# Changes to an antibody Fv against a Thermus DUF7718 protein

The target was the DUF7718 domain-containing protein from Thermus: MKGFDREEYLEEYGPVRLRTTFYRRGTRMGDWGVQLEWEDPEEGWVWVARYDSAGGKPHRDRNRIAQHEALPLPPDPAEALKAAQEDLRAHLEEYIEAYRAAKAQGRQGW

The starting Fv, numbered sequentially along each of VH and VL, was: VH: EVQLVQSGAEVKKPGESLKISCKGSGYTFIYYPIGWVRQMPGKGLEWMGMIKPGNSKTYYSEKFKVQVTISADKSISTAYLQWSSLKASDTAMYYCARGNLALINPFAYWGQGTLVTVSS VL: DIVMTQTPLSLSVTPGQPASISCRSSQSVLDYLGISQLHWYLQKPGQSPQLLIYEASNRASGVPDRFSGSGSGTDFTLKISRVEAEDVGVYYCMQVLKTPFTFGQGTKVEIK

Predicted structure:
Amino acid sequence: MKGFDREEYLEEYGPVRLRTTFYRRGTRMGDWGVQLEWEDPEEGWVWVARYDSAGGKPHRDRNRIAQHEALPLPPDPAEALKAAQEDLRAHLEEYIEAYRAAKAQGRQGW
Amino acid sequence: EVQLVQSGAEVKKPGESLKISCKGSGYTFIYYPIGWVRQMPGKGLEWMGMIKPGNSKTYYSEKFKVQVTISADKSISTAYLQWSSLKASDTAMYYCARGNLALINPFAYWGQGTLVTVSS
Amino acid sequence: DIVMTQTPLSLSVTPGQPASISCRSSQSVLDYLGISQLHWYLQKPGQSPQLLIYEASNRASGVPDRFSGSGSGTDFTLKISRVEAEDVGVYYCMQVLKTPFTFGQGTKVEIK
Repeated sequence: MKGFDREEYLEEYGPVRLRTTFYRRGTRMGDWGVQLEWEDPEEGWVWVARYDSAGGKPHRDRNRIAQHEALPLPPDPAEALKAAQEDLRAHLEEYIEAYRAAKAQGRQGW
Repeated sequence: EVQLVQSGAEVKKPGESLKISCKGSGYTFIYYPIGWVRQMPGKGLEWMGMIKPGNSKTYYSEKFKVQVTISADKSISTAYLQWSSLKASDTAMYYCARGNLALINPFAYWGQGTLVTVSS
Repeated sequence: DIVMTQTPLSLSVTPGQPASISCRSSQSVLDYLGISQLHWYLQKPGQSPQLLIYEASNRASGVPDRFSGSGSGTDFTLKISRVEAEDVGVYYCMQVLKTPFTFGQGTKVEIK
């Protein structure tokens, strides 16, 4: 993002953390991403789910499960980032369990 | 359903030790912080501190930092608040509360409270 | 420490009339996204505190729409459009931007 500063924030709670990345110029927000990470006892830190605004339309990826899921988010980038964070926080146990189930079935990560 | 169940009321004498408990259920204990709140008789709420059970990291209000110890046993999904030597001024209601994803809040789930009475 | 100051400390209200409670922080409670980390709780007599409003203005699940929160940064207001008998208790604001987290002194709301 030309003319924007990149910011990254890490919220860590033991074996779970939320990584938020965005570009900002003043009050204007550009591209952003939010990633739920989990410390797998076998593999160390892995990403479990993420929202990514790159490529124009925000989408969700669920590691080992699905890519480029279209989800309704507010059109404002800051509001969309907040909604993505709220989804990952509110459902973090469900996201982690789905990842673990997919891994146990032998599905490959990316 | 998320539930926080605290240990029962305590009547103690000054100088005695005490450890009260807060058992969490209906969620994955190590993913969420547990905070402790004091309410002295007829007074307001005071945040004492909290623990992140997943890594045992603790945060204390300076007022309480040397007065109490906050700990957790993740194998039984239980957080603790502990005094090595109680004072009469420790007479209060003590609540535990669960936050959402660490320091972001809110503390939306509360235990029923543990009344601690310290008297000669 | 961020000091939270509530006014008034006590409020006596005729049923059906509005009530307004102010909360002021000694420093900004805005997070890195510009969201105020300020929450409101009600403690009814003999009960544990319950969350009413989170992030200054969002009602918690099951909270009636007669409760509203407003403000940003340092100055916050909780309003009850029509006070009912079940609304009696002590109202607290709480900041959770920085440890140690801190409560206001509380505002006792009574029916007169």

All structures and all effects on affinity, whether up, down or neutral, were computed rather than measured.

## Round 1: VH T28N and I104K

Together, VH T28N and I104K decreased predicted affinity, so the starting design remained the reference. In CDR-H1, T28 had hydrogen-bonded to target E93 through both backbone and side chain, while I104 in CDR-H3 lay against target R89. The variant could not be placed reliably. Lysine may have repelled the arginine, but the effects of the two changes were not separable.

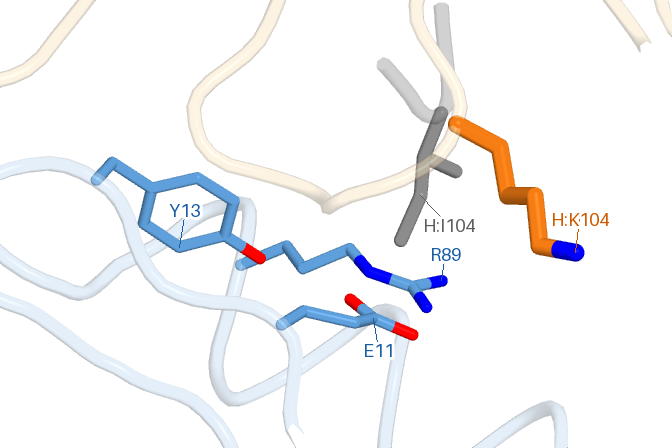
VH I104K overlaid on the earlier pose, with the old side chain gray, the new one orange and target E11, Y13 and R89 blue. These views use one predicted model apiece and draw its polar contacts as dashes; a bond that most other predictions lack is treated as absent in the text.

## Round 2: VH I104E

VH I104E left predicted affinity about the same and was not kept. Glutamate preserved the packing against target R89 and added a salt bridge to it. The cost of stripping water from the new charge may have offset that attraction.

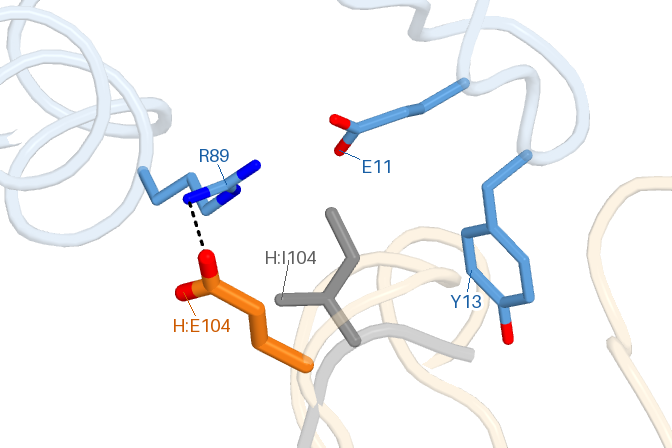
VH I104E with target E11, Y13 and R89.

## Round 3: VH Y31G

The calculation disfavored VH Y31G, which was discarded. This CDR-H1 tyrosine had nestled among target P15, V16, L92, E93 and I96 and hydrogen-bonded to W38. Glycine yielded no dependable complex, probably because it left this largely nonpolar patch uncovered.

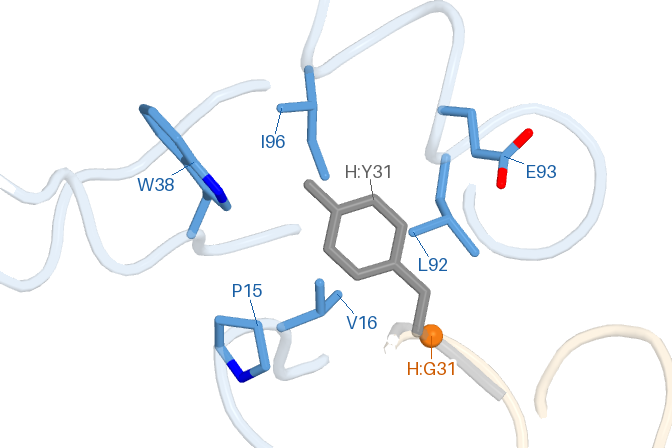
VH Y31G overlaid on the earlier pose, with target P15, V16, W38, L92, E93 and I96.

## Round 4: VH Y32E

Predicted affinity decreased with VH Y32E, and the reference stood. The CDR-H1 tyrosine had rested against target L92 and E93. The variant's binding mode was uncertain, but glutamate would plausibly lose that packing and be repelled by E93.

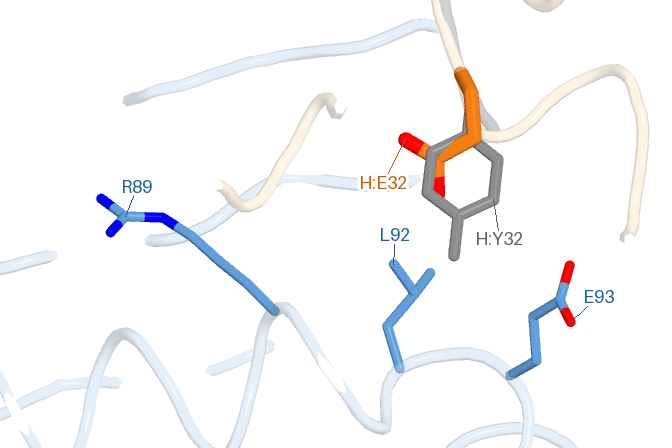
VH Y32E overlaid on the earlier pose, with target R89, L92 and E93.

## Round 5: VH L101Y and VL L33H

The pairing of VH L101Y with VL L33H was disfavored and dropped. VH L101 in CDR-H3 had contacted target Y13, R89 and L92, and VL L33 in CDR-L1 had touched target L81. Larger or more polar rings may have fitted poorly, but no trustworthy pose emerged and neither change could be singled out.

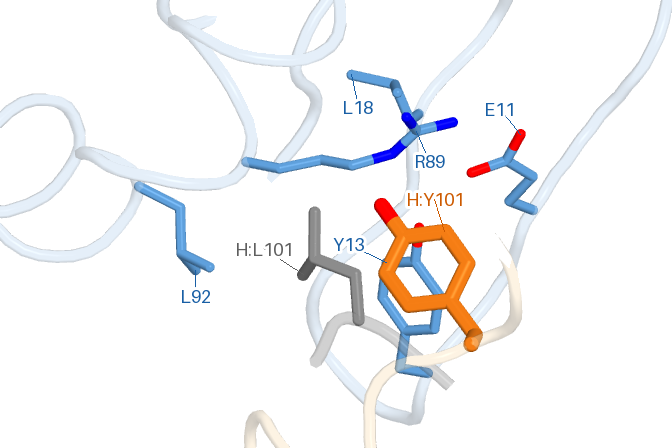
VH L101Y overlaid on the earlier pose, with target Y13, R89 and L92.

## Round 6: VH T28S

VH T28S decreased predicted affinity and was not adopted. Threonine had both packed against and hydrogen-bonded to target E93, whereas the serine variant had no well-defined placement. Serine retains the hydroxyl, so the missing methyl branch seemed the likelier cause.

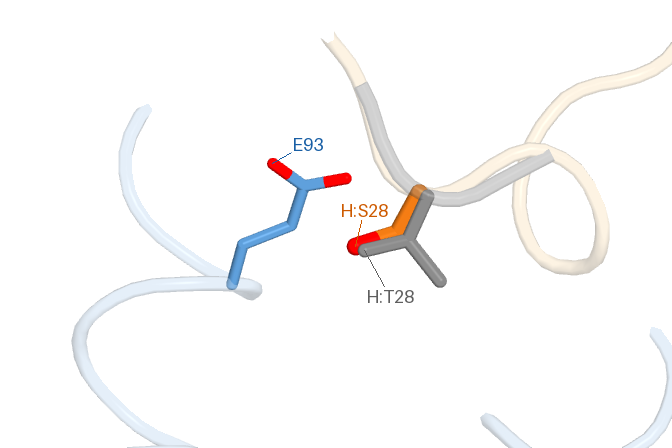
VH T28S overlaid on the earlier pose, with target E93.

## Round 7: VH F107Y

VH F107Y increased predicted affinity, and the variant became the reference. Neither ring at this CDR-H3 position made a persistent target contact, although VH Y32 gained a hydrogen bond to target E93. The added hydroxyl presumably acted indirectly, perhaps by adjusting the loops.

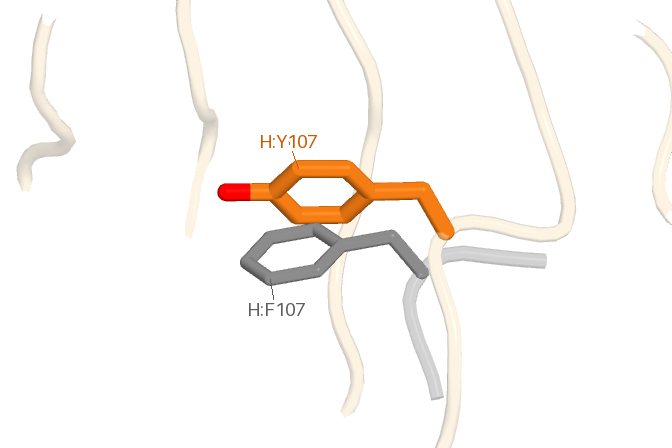
VH F107Y, with no target residue close enough to draw.

## Round 8: VH Y32R

Predicted affinity increased sharply with VH Y32R, which was carried forward. Tyrosine had touched and hydrogen-bonded to target E93. Arginine instead formed a salt bridge with E93, hydrogen-bonded to the backbone of target R89 and lay against target L92. Its long, positive side chain appeared well suited to reaching both an acid and a backbone carbonyl. Elsewhere, VL E55 regained its original salt bridge with target K82, and VH T28 lost its side-chain hydrogen bond to E93.

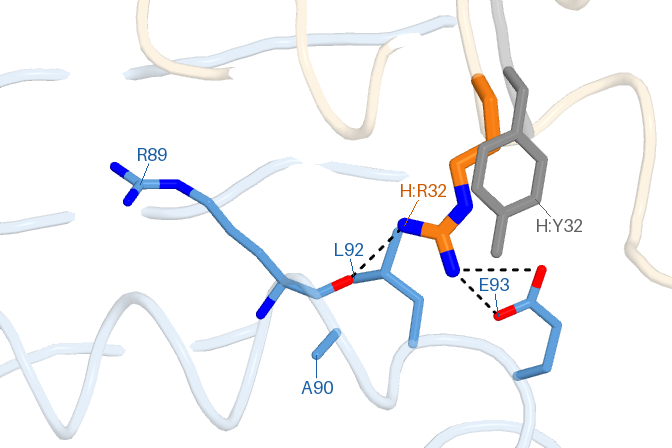
VH Y32R with target R89, A90, L92 and E93.

## Round 9: VH K52R

VH K52R in CDR-H2 was disfavored by the calculation, so lysine stayed. Arginine maintained the contact with target Y13 and added a hydrogen bond to the backbone of target E12. These contacts did not explain the decrease.

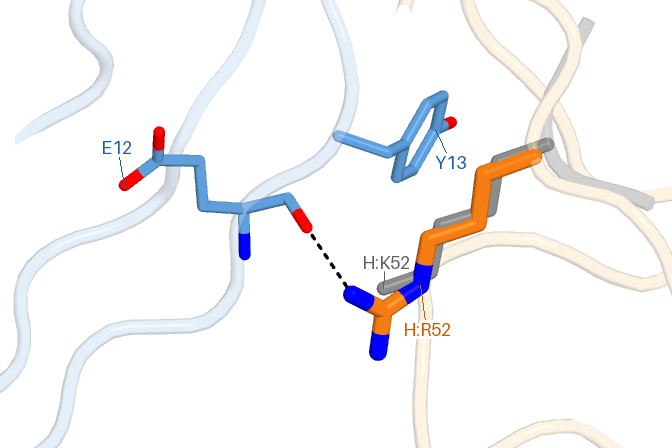
VH K52R with target E12 and Y13.

## Round 10: VH L101D

The calculation favored VH L101D, and it entered the reference. Leucine had by now lain against target E11 and Y13, with its backbone hydrogen-bonded to Y13. Aspartate instead sat against A90 in a target helix, forming a backbone-to-backbone hydrogen bond. VH A102 and L103 also came into contact with target E86, and the A102 backbone bonded to target R89, while VH R32 left target L92. Because the aspartate formed no salt bridge, the benefit probably came from reseating CDR-H3 along the helix.

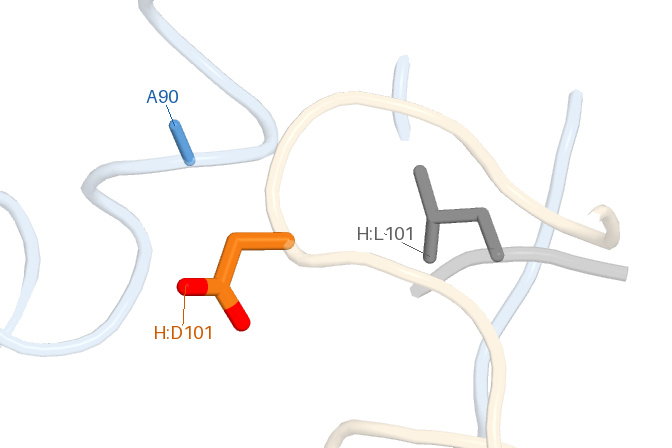
VH L101D beside target A90, with the old binder overlaid on the new pose.

## Round 11: VH N105G

VH N105G caused a large decrease in predicted affinity and was rejected. Neither residue consistently touched the target. However, VH A102 and L103 lost their contacts with target E86, and A102 lost its backbone bond to target R89, while VH R32 returned to target L92. Asparagine may have supported a CDR-H3 shape that the more flexible glycine could not hold.

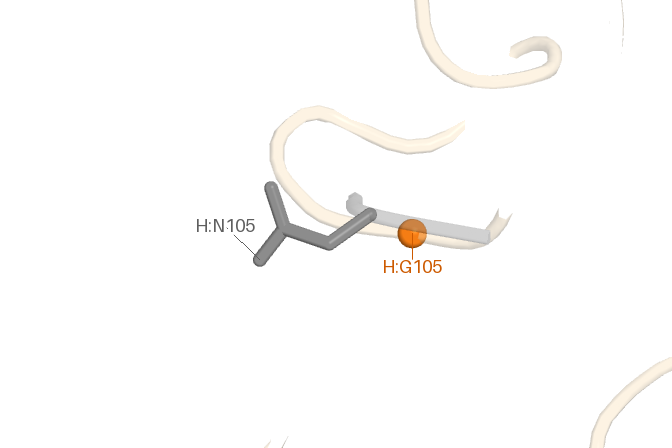
VH N105G, with no target residue within drawing range.

## Round 12: VH N100A and I104P

Combining VH N100A and I104P increased predicted affinity, and both were retained. VH position 100 had no lasting target contact before or after. At VH 104, proline kept the packing against target R89 but gave up target Y13, and VH Y31 recovered its hydrogen bond to target W38. Proline may have stiffened CDR-H3 in a useful shape, although either change could have supplied the gain.

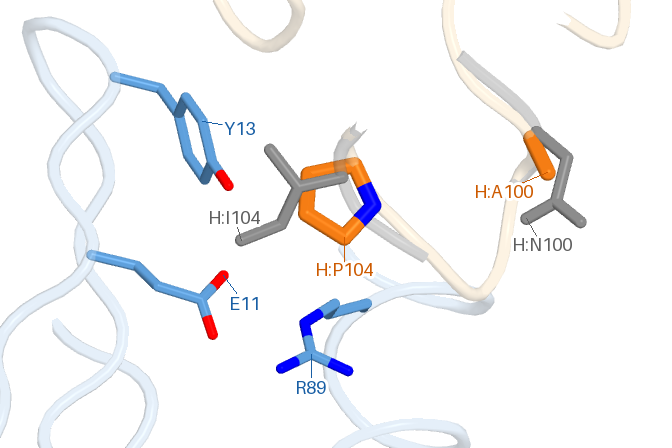
VH I104P and N100A with target E11, Y13 and R89.

## Round 13: VH G54R and K57R

VH G54R with K57R was strongly disfavored, and the reference held. In CDR-H2, G54 had only grazed target G14 and P15, as had K57 with target E12. No convincing complex was obtained. Replacing glycine with arginine might have crowded the target loop or strained CDR-H2, but neither change was tested alone.

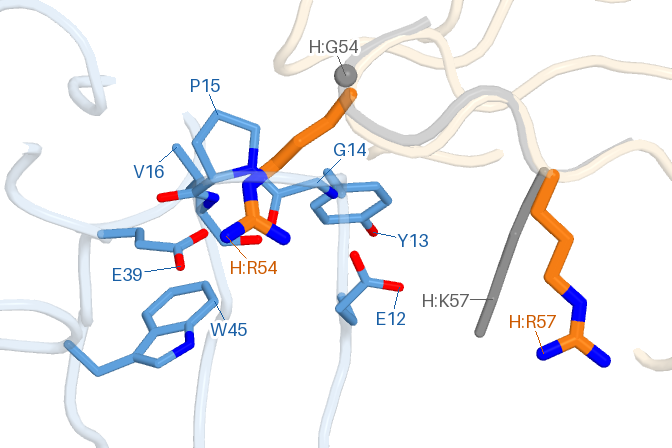
VH G54R and K57R overlaid on the earlier pose, with target E12, Y13, G14 and P15.

## Round 14: VH R32Y

The reversion VH R32Y greatly decreased predicted affinity, so arginine remained. Tyrosine only brushed target L92 and E93, forfeiting the salt bridge to E93 and the bond to the target R89 backbone. The hydrogen bonds from VH Y31 to target W38 and from VH D101 to target A90 also disappeared, as did VH A102 packing against target E86. New contacts by VH T28, D101 and L103 did not compensate, suggesting that arginine helped position both CDR-H1 and CDR-H3.

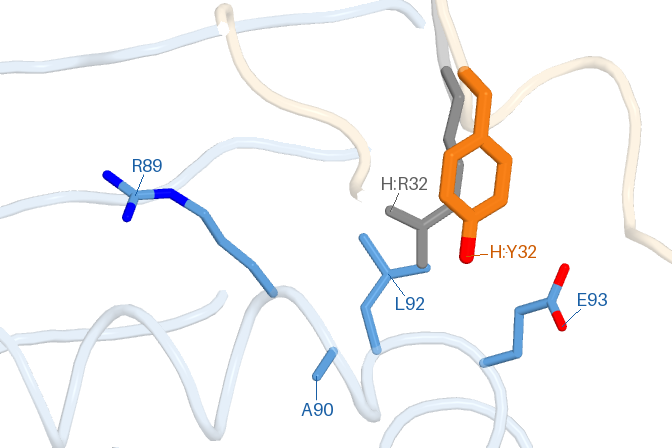
VH R32Y with target R89, A90, L92 and E93.

## Round 15: VH T28V

VH T28V was essentially neutral in the calculation, and threonine was kept. Valine still packed against target E93 but lacked the backbone hydrogen bond, while VH R32 gained contact with target L92. Taken with the serine result, this suggested that a branched shape mattered more here than a hydroxyl.

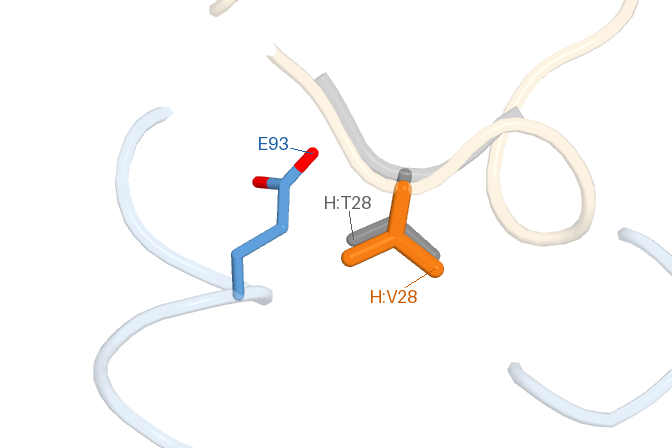
VH T28V with target E93.

## Round 16: VH A102V

With VH A102V, predicted affinity decreased, and the change was set aside. Valine preserved both the packing against target E86 and the backbone bond to target R89. Farther away, VH Y31 lost its bond to target W38 and VH R32 gained contact with target L92, so the extra bulk may have shifted the fit.

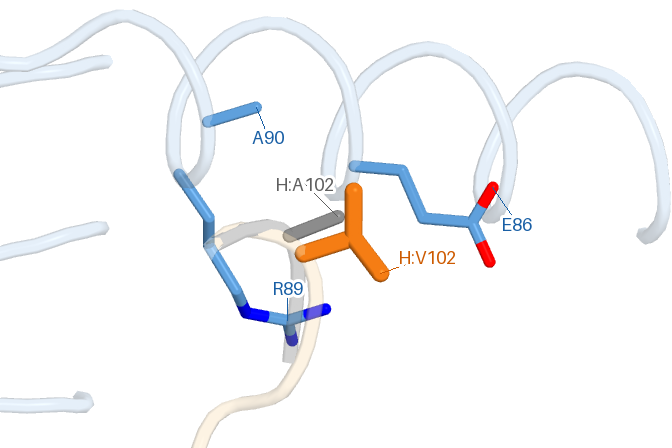
VH A102V with target E86, R89 and A90.

## Round 17: VL E55K

The calculation strongly disfavored VL E55K, which was not kept. This CDR-L2 glutamate had formed a salt bridge with target K82, despite lying near target E86. Lysine lost the bridge and brought a positive charge near target R89. VL L33 gained contact with K82, but VH A102 disengaged from E86 and R89. Lost attraction and new repulsion probably both contributed.

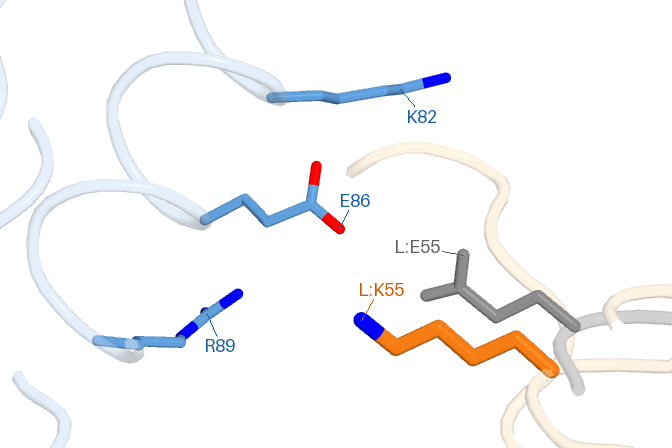
VL E55K with target K82, E86 and R89.

## Final design and target preferences

The best design was the reference from round 12, carrying VH Y32R, N100A, L101D, I104P and F107Y. Its predicted affinity was far above that of the start, and its interface was modelled with confidence.

Its sequence was: VH: EVQLVQSGAEVKKPGESLKISCKGSGYTFIYRPIGWVRQMPGKGLEWMGMIKPGNSKTYYSEKFKVQVTISADKSISTAYLQWSSLKASDTAMYYCARGADALPNPYAYWGQGTLVTVSS VL: DIVMTQTPLSLSVTPGQPASISCRSSQSVLDYLGISQLHWYLQKPGQSPQLLIYEASNRASGVPDRFSGSGSGTDFTLKISRVEAEDVGVYYCMQVLKTPFTFGQGTKVEIK

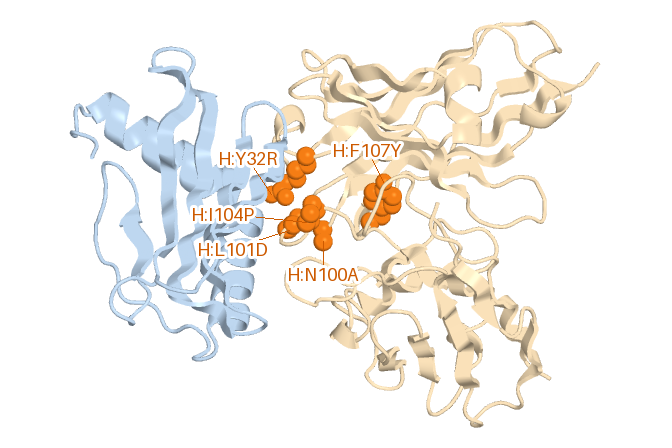
The final complex, with the target pale blue, the binder pale orange and side chains that differ from the start as orange spheres.

The predictions favored a binder that gripped the helical surface from target L81 to I96 together with the neighboring segment around Y13 and P15. The clearest preferences were arginine at VH 32, facing target E93 and the R89 backbone, and glutamate at VL 55, facing target K82. Tyrosine at VH 31 covered the patch formed by target P15, V16 and I96, and a small branched residue, threonine or valine, suited VH 28.

In CDR-H3, the calculation favored VH D101 and a small A102, whose backbones bonded to the target helix, along with VH A100 and P104 as a pair. It also preferred VH N105 and Y107, although neither held a target contact. VL Y32, L33 and I35 extended the modelled interface over target Y9, F22, L81 and K82, but were not varied individually.

The predictions argued against an acid at VH 32, a base at VL 55, glycine at VH 31 or 105, added bulk at VH 102 and the arginine substitutions tried in CDR-H2. An extra salt bridge or hydrogen bond did not by itself ensure higher predicted affinity.